User: The target is Helicobacter ribosome-binding factor A.

Target sequence: MNAHKERLESNLLELLQEALASLNDSELNSLSVTKVECSKGKHHAYVFVLSSDHKILSKLKKAEGLIRQFVLQASGWFKCPKLSFVSDNSLEKQLRLDAIFNEIAKGKDND

Starting binder sequence: SPMSREEFLEAARPLFRRLLSLLTSAEDNEEEIEATIEEIKRLFDAYPGAKRLAGLLYEYFEEEAESGFKPPAVDRLIRYLRERAQ

Predicted structure:
């Protein structure tokens, strides 16, 4: 496990959450960032958000420059990776998977 | 000693959670996906039974494959689960 990459992803997530909260757009400033996955060398990051609305994702893409500028200002970093915003439905998928195991564990399946 | 139902379920759940986490990552984790699927198969091979679980997981991953899961190892897992559910 790459601890350096994990620290970068965690720091970027916190900064992105702050950046979104600073926007003057009520559809964007209440979004939750759930996960950040950085590519090798900090060139690109996938930013997972709790929304499946493609209008919201499109607005985020248009705001990328402002969001990256906030991150640079707040962090003092030399550069900020290019950002790709993607929908995070992984929690719902995990809950459905867990529900399958919970149903089976109730002891009614003996086949 | 043979694996109990409880031991099997306790071993299987984290493997499937890990598989799903790898599949929903934007990173290219093909080797780890394949390894996790092989672990799942070995676990199911070691526990006769679990037809209903296999059927529910088959339906779950078949539905997820239609929504964008495309690694070839996942297709093989889906077929494996279908066979185990019968």
């Amino acid at each position: 496990m790459n601890a350096h990459k994990e620290r970068l992803e965690s720091n970027l997530l916190e900064l992105l959450q702050e950046a979104l909260a600073s926007l003057n757009d009520s559809e964007l400033n209440s979004l939750s960032v759930t996960k950040v996955e950085c590519s090798k060398g900090k060139h690109h990051a996938y930013v997972f958000v709790l929304s499946s609305d493609h209008k919201i994702l499109s607005k985020l893409k248009k705001a990328e420059g402002l969001i990256r500028q906030f991150v640079l200002q707040a962090s003092g970093w030399f550069k900020c990776p290019k950002l790709s915003f993607v929908s995070d439905n992984s929690l719902e998928k995990q809950l459905r998977l867990d529900a399958i195991f919970n149903e089976i564990a109730k002891g009614k399946d003996n086949d | 000693s043979p694996m109990s139902r409880e031991e099997f379920l306790e071993a299987a759940r984290p493997l499937f959670r890990r598989l799903l986490s790898l599949l929903t990552s934007a990173e290219d984790n093909e080797e780890e996906i394949e390894a996790t699927i092989e672990e799942i198969k070995r676990l199911f091979d070691a526990y006769p039974g679990a037809k209903r679980l296999a059927g529910l997981l088959y339906e779950y991953f078949e539905e997820e494959a239609e929504s964008g899961f495309k690694p070839p190892a996942v297709d093989r897992l889906i077929r494996y689960l279908r066979e185990r559910a019968q």

All structures and binding outcomes here come from computed predictions, not measurements.

With the starting binder as the reference, what does R5I/L9F/R17L/E63Y do?

Advisor: Predicted affinity is about the same, so the reference stays. In the binder's first helix, I5 trades a hydrogen bond to target I104's backbone for contact with D109, while F9 covers I104 and A105 as leucine did. L17, now against target L97, and Y63 give up salt bridges to D98 and R96, which appear dispensable in this combination.

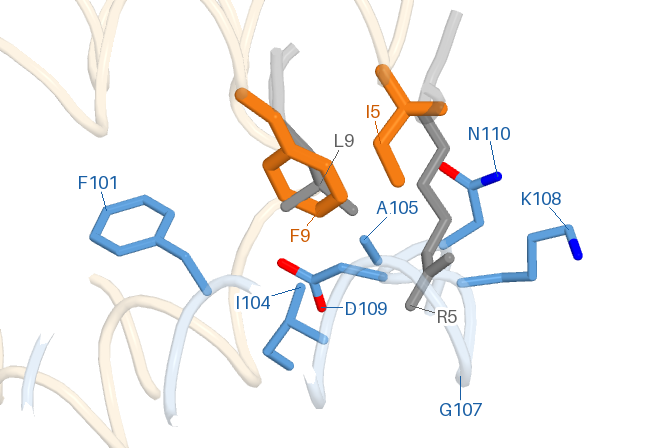
R5I and L9F near target I104, A105 and D109, with old side chains gray, new ones orange and target residues blue. Here and below, any dashes link polar atoms that lie close in one sampled model; the text counts only contacts that most of the models share.

User: What about A26P/Y60F?

Advisor: The pair is predicted to be harmless but brings no gain, and is dropped. Loop residue P26 still rests on target Y46 and F48, without alanine's backbone hydrogen bond to E37. In the third helix, F60 lacks the hydroxyl that bonded to target K93's backbone, but its ring stays against R96, L97 and I100.

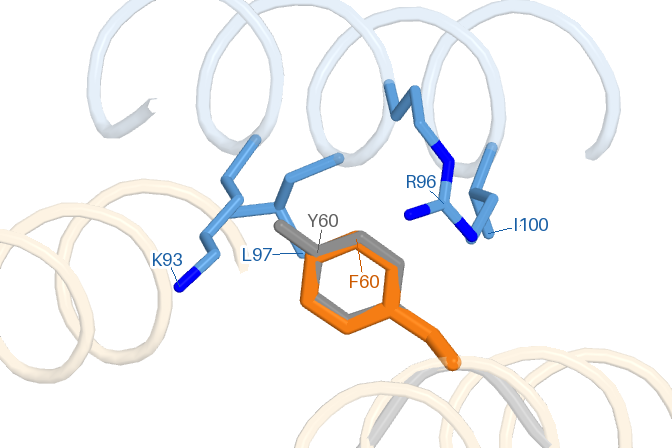
Y60F beside target K93, R96, L97 and I100, with the old binder overlaid on the new pose.

User: And the aromatic substitutions F16Y/Y60W?

Advisor: They leave predicted affinity essentially unchanged and are not kept. Y16 meets target L97 and F101 just as phenylalanine did. W60 loses the bond to target K93's backbone but lies along K93, R96, L97 and I100, suggesting room for a larger ring.

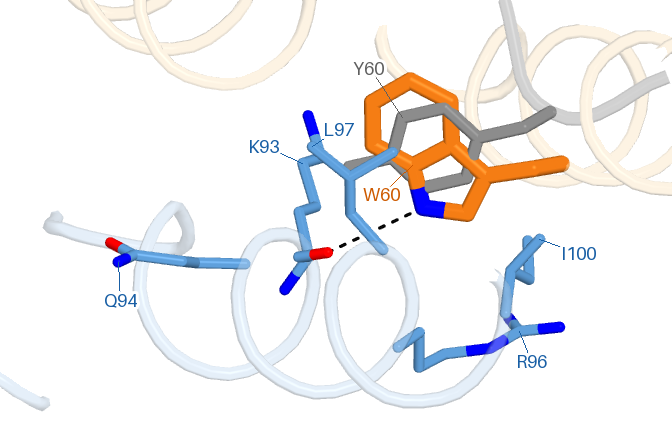
Y60W near target K93, R96, L97 and I100.

User: How does A12Y/R13V fare?

Advisor: No real change in affinity is expected, so the reference holds. Both first-helix positions still touch target F101. Valine cannot reproduce R13's salt bridge to target D98 or its hydrogen bond to N102, so those links may matter little, or the larger Y12 may compensate.

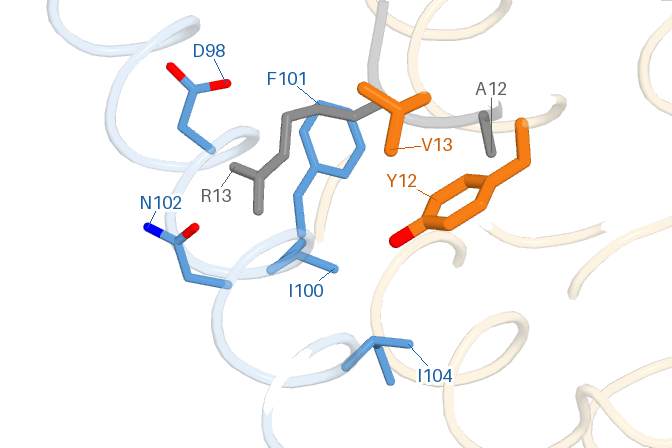
A12Y and R13V near target D98, F101 and N102.

User: What happens with E27L/S67K?

Advisor: Predicted affinity is much higher, and this becomes the reference. The binder's loop residue E27 formed a salt bridge with target K5 but sat close to the acidic E9 and E37. Leucine removes that like-charge pairing and settles against target E37, C38 and Y46. K67 only brings a positive charge near target R96, so L27 is the likelier cause, though the substitutions arrive together.

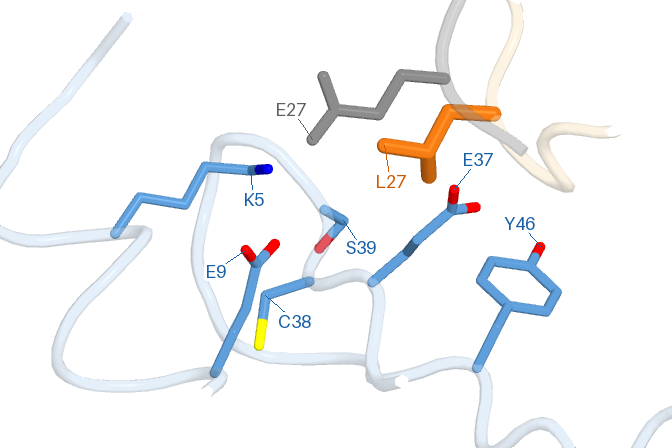
E27L among target K5, E9, E37, C38 and Y46.

User: Does G68S/F69E change anything?

Advisor: It is predicted to be neutral and is set aside. Both positions lie in the loop after the binder's third helix, and neither holds a lasting contact with the target before or after.

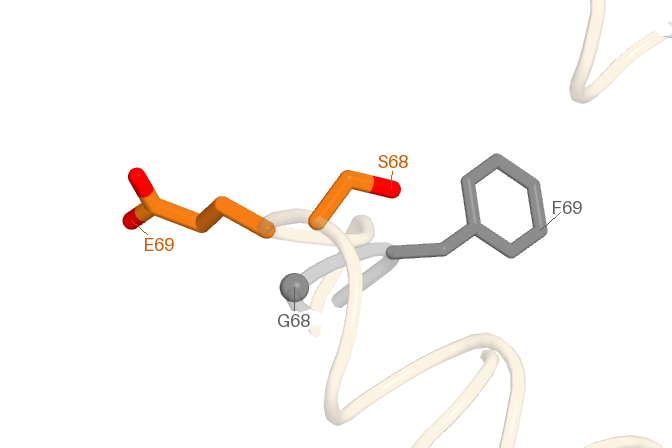
G68S and F69E, with the old binder overlaid on the new pose and no target residue close enough to draw.

User: What about A11R/D28E?

Advisor: Predicted affinity stays level, and neither is adopted. Position 11 in the first helix and position 28 in the second don't engage the target in either version, which probably explains the indifference.

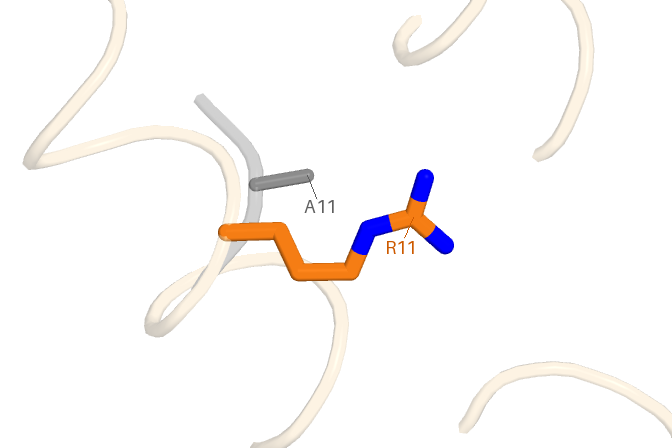
A11R, with no target residue close enough to draw.

User: And A12V/L20I?

Advisor: This step is predicted to be harmless, with no benefit, so the reference remains. V12 keeps alanine's contact with target F101. L20 reached target K93, Q94 and L97, whereas isoleucine reaches only Q94. Binder T24 now meets K93, perhaps offsetting the loss.

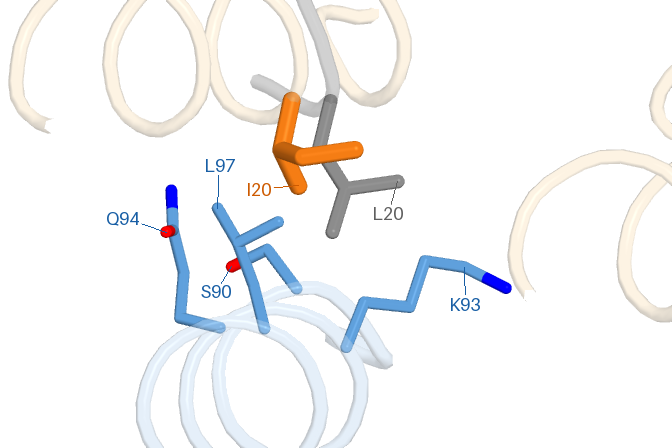
L20I near target K93, Q94 and L97.

User: What does R5D/A26F do?

Advisor: It is expected to reduce affinity sharply and is discarded. The short, acidic D5 loses arginine's hydrogen bond and contact with target I104, and merely grazes K108. F26 keeps alanine's partners, target E37, Y46 and F48. Isoleucine at 5 also lost the I104 link without evident cost, so the negative charge or the bulk at 26 may be responsible, but the contacts don't settle it.

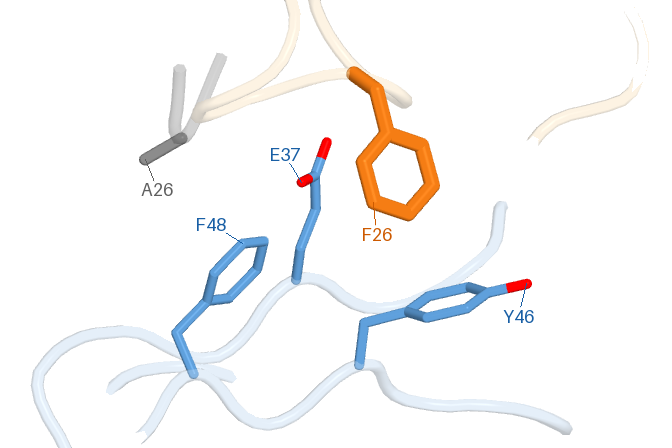
A26F beside target E37, Y46 and F48, with the old binder overlaid on the new pose.

User: How about A26V/G55A/Y60F/F69P?

Advisor: Predicted affinity is far lower, so the reference is retained. V26 keeps the backbone bond to target E37 and leans on E37, Y46 and F48, but its neighbor, binder L27, loses Y46. F60 again gives up its hydrogen bond, while A55 and P69 stay off the target. A branched side chain at 26 may displace L27, although no substitution is isolated here.

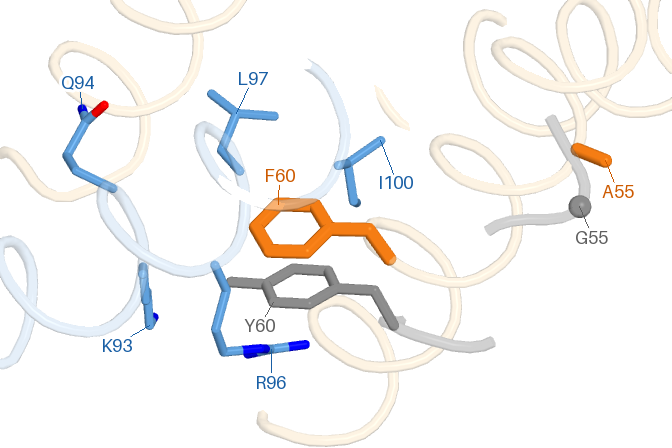
Y60F and G55A, with target K93, R96, L97 and I100.

User: What comes of E10D/A12L/L53M/K67D?

Advisor: Little changes in predicted affinity, and the set is not carried forward. D10 makes no contact, L12 still meets target F101, and third-helix M53 keeps target I104 but loses F101. D67 removes the like charge near target R96 without gaining a partner. That K67 can be replaced supports L27 as the source of the earlier gain.

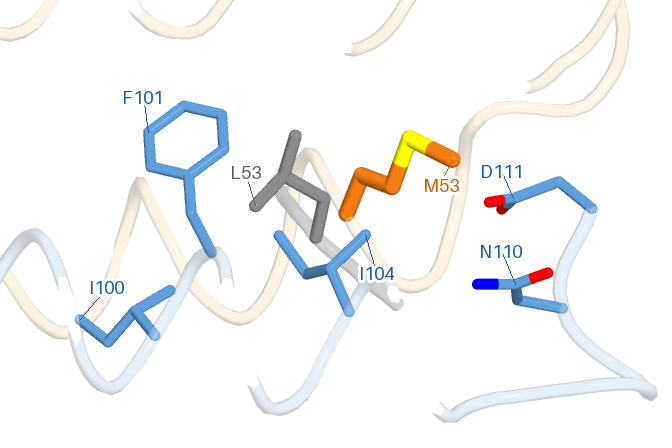
L53M near target I100, F101 and I104.

User: And S21D/A26P/D28E/F69E?

Advisor: This combination is predicted to be helpful and becomes the reference. E69, in place of a phenylalanine that made no contact, forms salt bridges with target K61 and K82, hydrogen-bonds to S84 and pairs backbones with F85. D21 hydrogen-bonds to target Q94, which serine only brushed. P26 keeps target Y46 but loses F48 and the backbone bond to E37, while E28 gains such a bond despite the like charge.

A26P, D28E and F69E each appeared in earlier neutral steps, so the gain may depend on the combination or on D21.

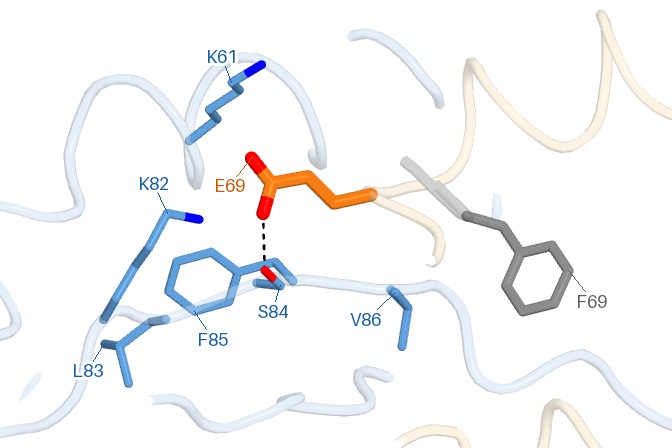
F69E near target K61, K82, S84 and F85, with the old binder overlaid on the new pose.

User: What if P26A/L27E restores the original residues there?

Advisor: That is predicted to be very harmful, and both reversions are rejected. A26 regains its backbone bond to target E37. E27 recovers the salt bridge to target K5, but sits near E9 and abandons leucine's contacts with E37, C38, S39 and Y46. Since A26 was present when affinity was first predicted to rise, losing leucine is the likelier cause.

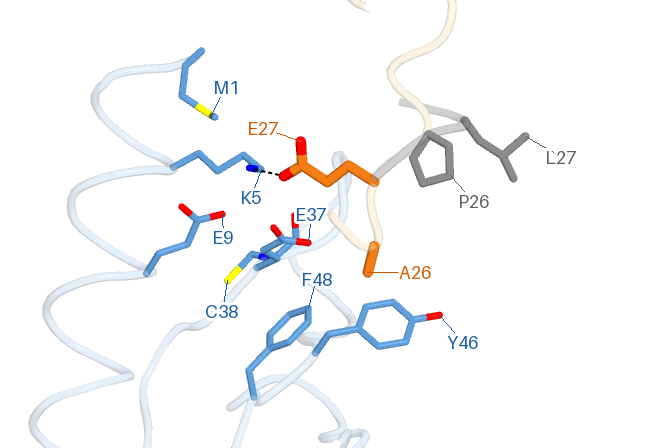
P26A and L27E near target K5, E9, E37 and Y46, with the old binder overlaid on the new pose.

User: What does G68I/E69W do?

Advisor: A large drop in affinity is expected, so the reference stands. I68 makes firmer contact with target V86 than glycine did. W69 moves to target H44 and Y46, giving up the salt bridges to K61 and K82 and the bonds to S84 and F85. Binder K67 also loses its links to target S87 and E92. Nonpolar contact seems a poor substitute for this polar network, though losing glycine's flexibility could contribute.

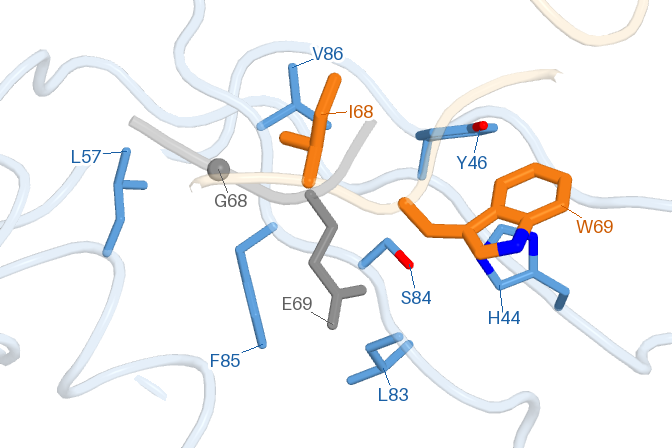
G68I and E69W near target H44, Y46, S84, F85 and V86.

User: How does E10R/Y60F turn out?

Advisor: It is expected to enhance affinity and becomes the reference. Position 10 stays clear of the target with either charge. F60 keeps target K93, R96 and I100 but loses L97 and the hydrogen bond to K93's backbone. These contacts don't explain the gain, and Y60F has also appeared in neutral and harmful steps, so neither substitution can take the credit.

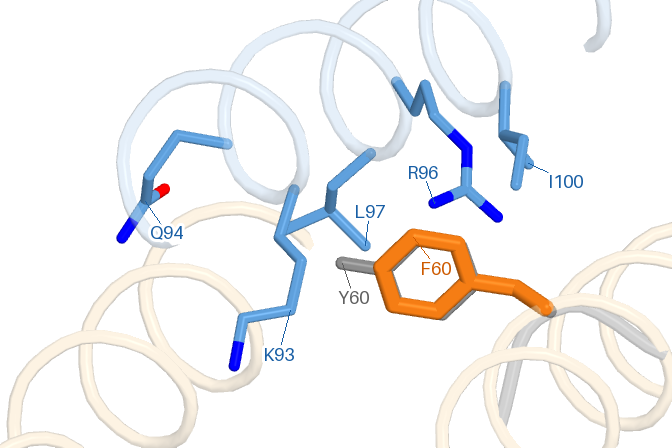
Y60F alongside target K93, R96, L97 and I100.

User: What about T24Q/E66R?

Advisor: Predicted affinity barely moves, and the pair is left out. Q24, ending the first helix, keeps threonine's hydrogen bond to target K35, which uses backbone and plausibly tolerates either side chain. Third-helix position 66 only skims target H54 and L57, whatever its charge.

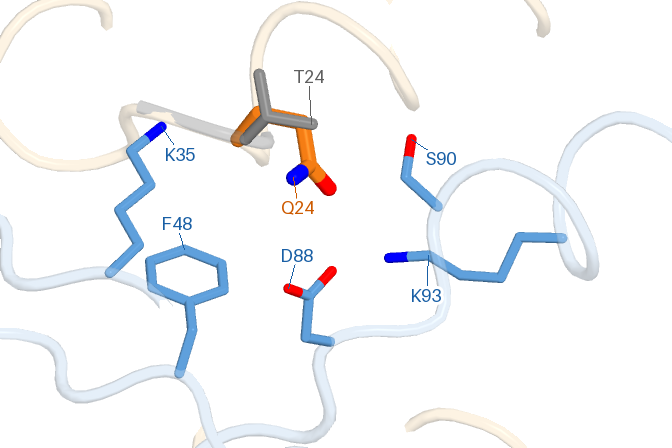
T24Q near target K35, F48, S90 and K93.

User: And R5Y/G49R?

Advisor: They are predicted to be harmless without helping, so the reference is unchanged. Y5 rests on target I104, giving up arginine's hydrogen bond there and its contacts with K108 and D109. Loop residue R49 adds a hydrogen bond to target D111's backbone, where glycine had no contact.

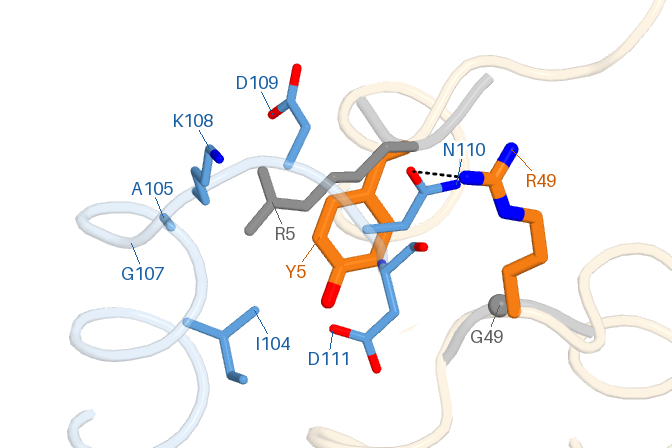
R5Y and G49R near target I104, K108, D109 and D111.

User: Which design is best overall, and what does this target want?

Advisor: The best carries E10R/S21D/A26P/E27L/D28E/Y60F/S67K/F69E. Its predicted affinity is much higher than the starting binder's, and its interface is modelled with confidence.

Final sequence: SPMSREEFLRAARPLFRRLLDLLTSPLENEEEIEATIEEIKRLFDAYPGAKRLAGLLYEFFEEEAEKGEKPPAVDRLIRYLRERAQ

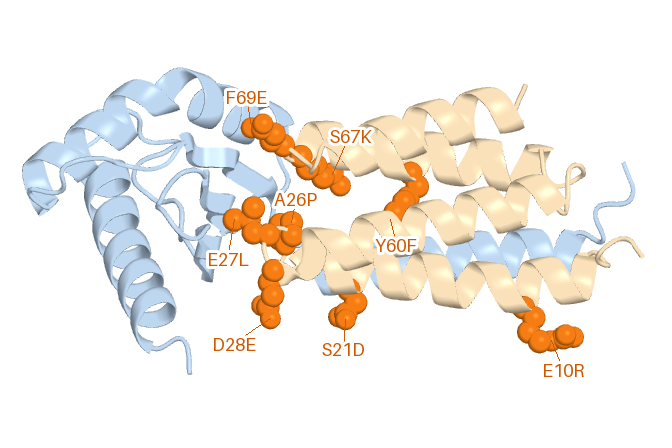
The whole final complex, with the target pale blue, the binder pale orange and side chains that differ from the start as orange spheres.

The predictions favor a nonpolar face against the target helix bearing L97, I100, F101 and I104, supplied by binder L9, A12, F16, L20, L53, L56, L57 and F60. Several nonpolar or aromatic replacements are tolerated there. Around it, binder R13 and R17 pair with target D98, R52 with E103, and E63 and E64 with R96, though the salt bridges from 13, 17 and 63 each appear dispensable.

The clearest preferences lie at the target's strands. The predictions favor leucine at binder position 27, against target E37, C38 and Y46, with alanine or proline at 26. In the final pose they also favor glutamate at 69, reaching target K61, K82 and S84, with glycine before it. They disfavor glutamate at 27 and bulky nonpolar residues at 68 and 69 together. Phenylalanine or valine at 26, aspartate at 5 and proline at 69 are also best avoided, with less certainty, since each appears only alongside other substitutions.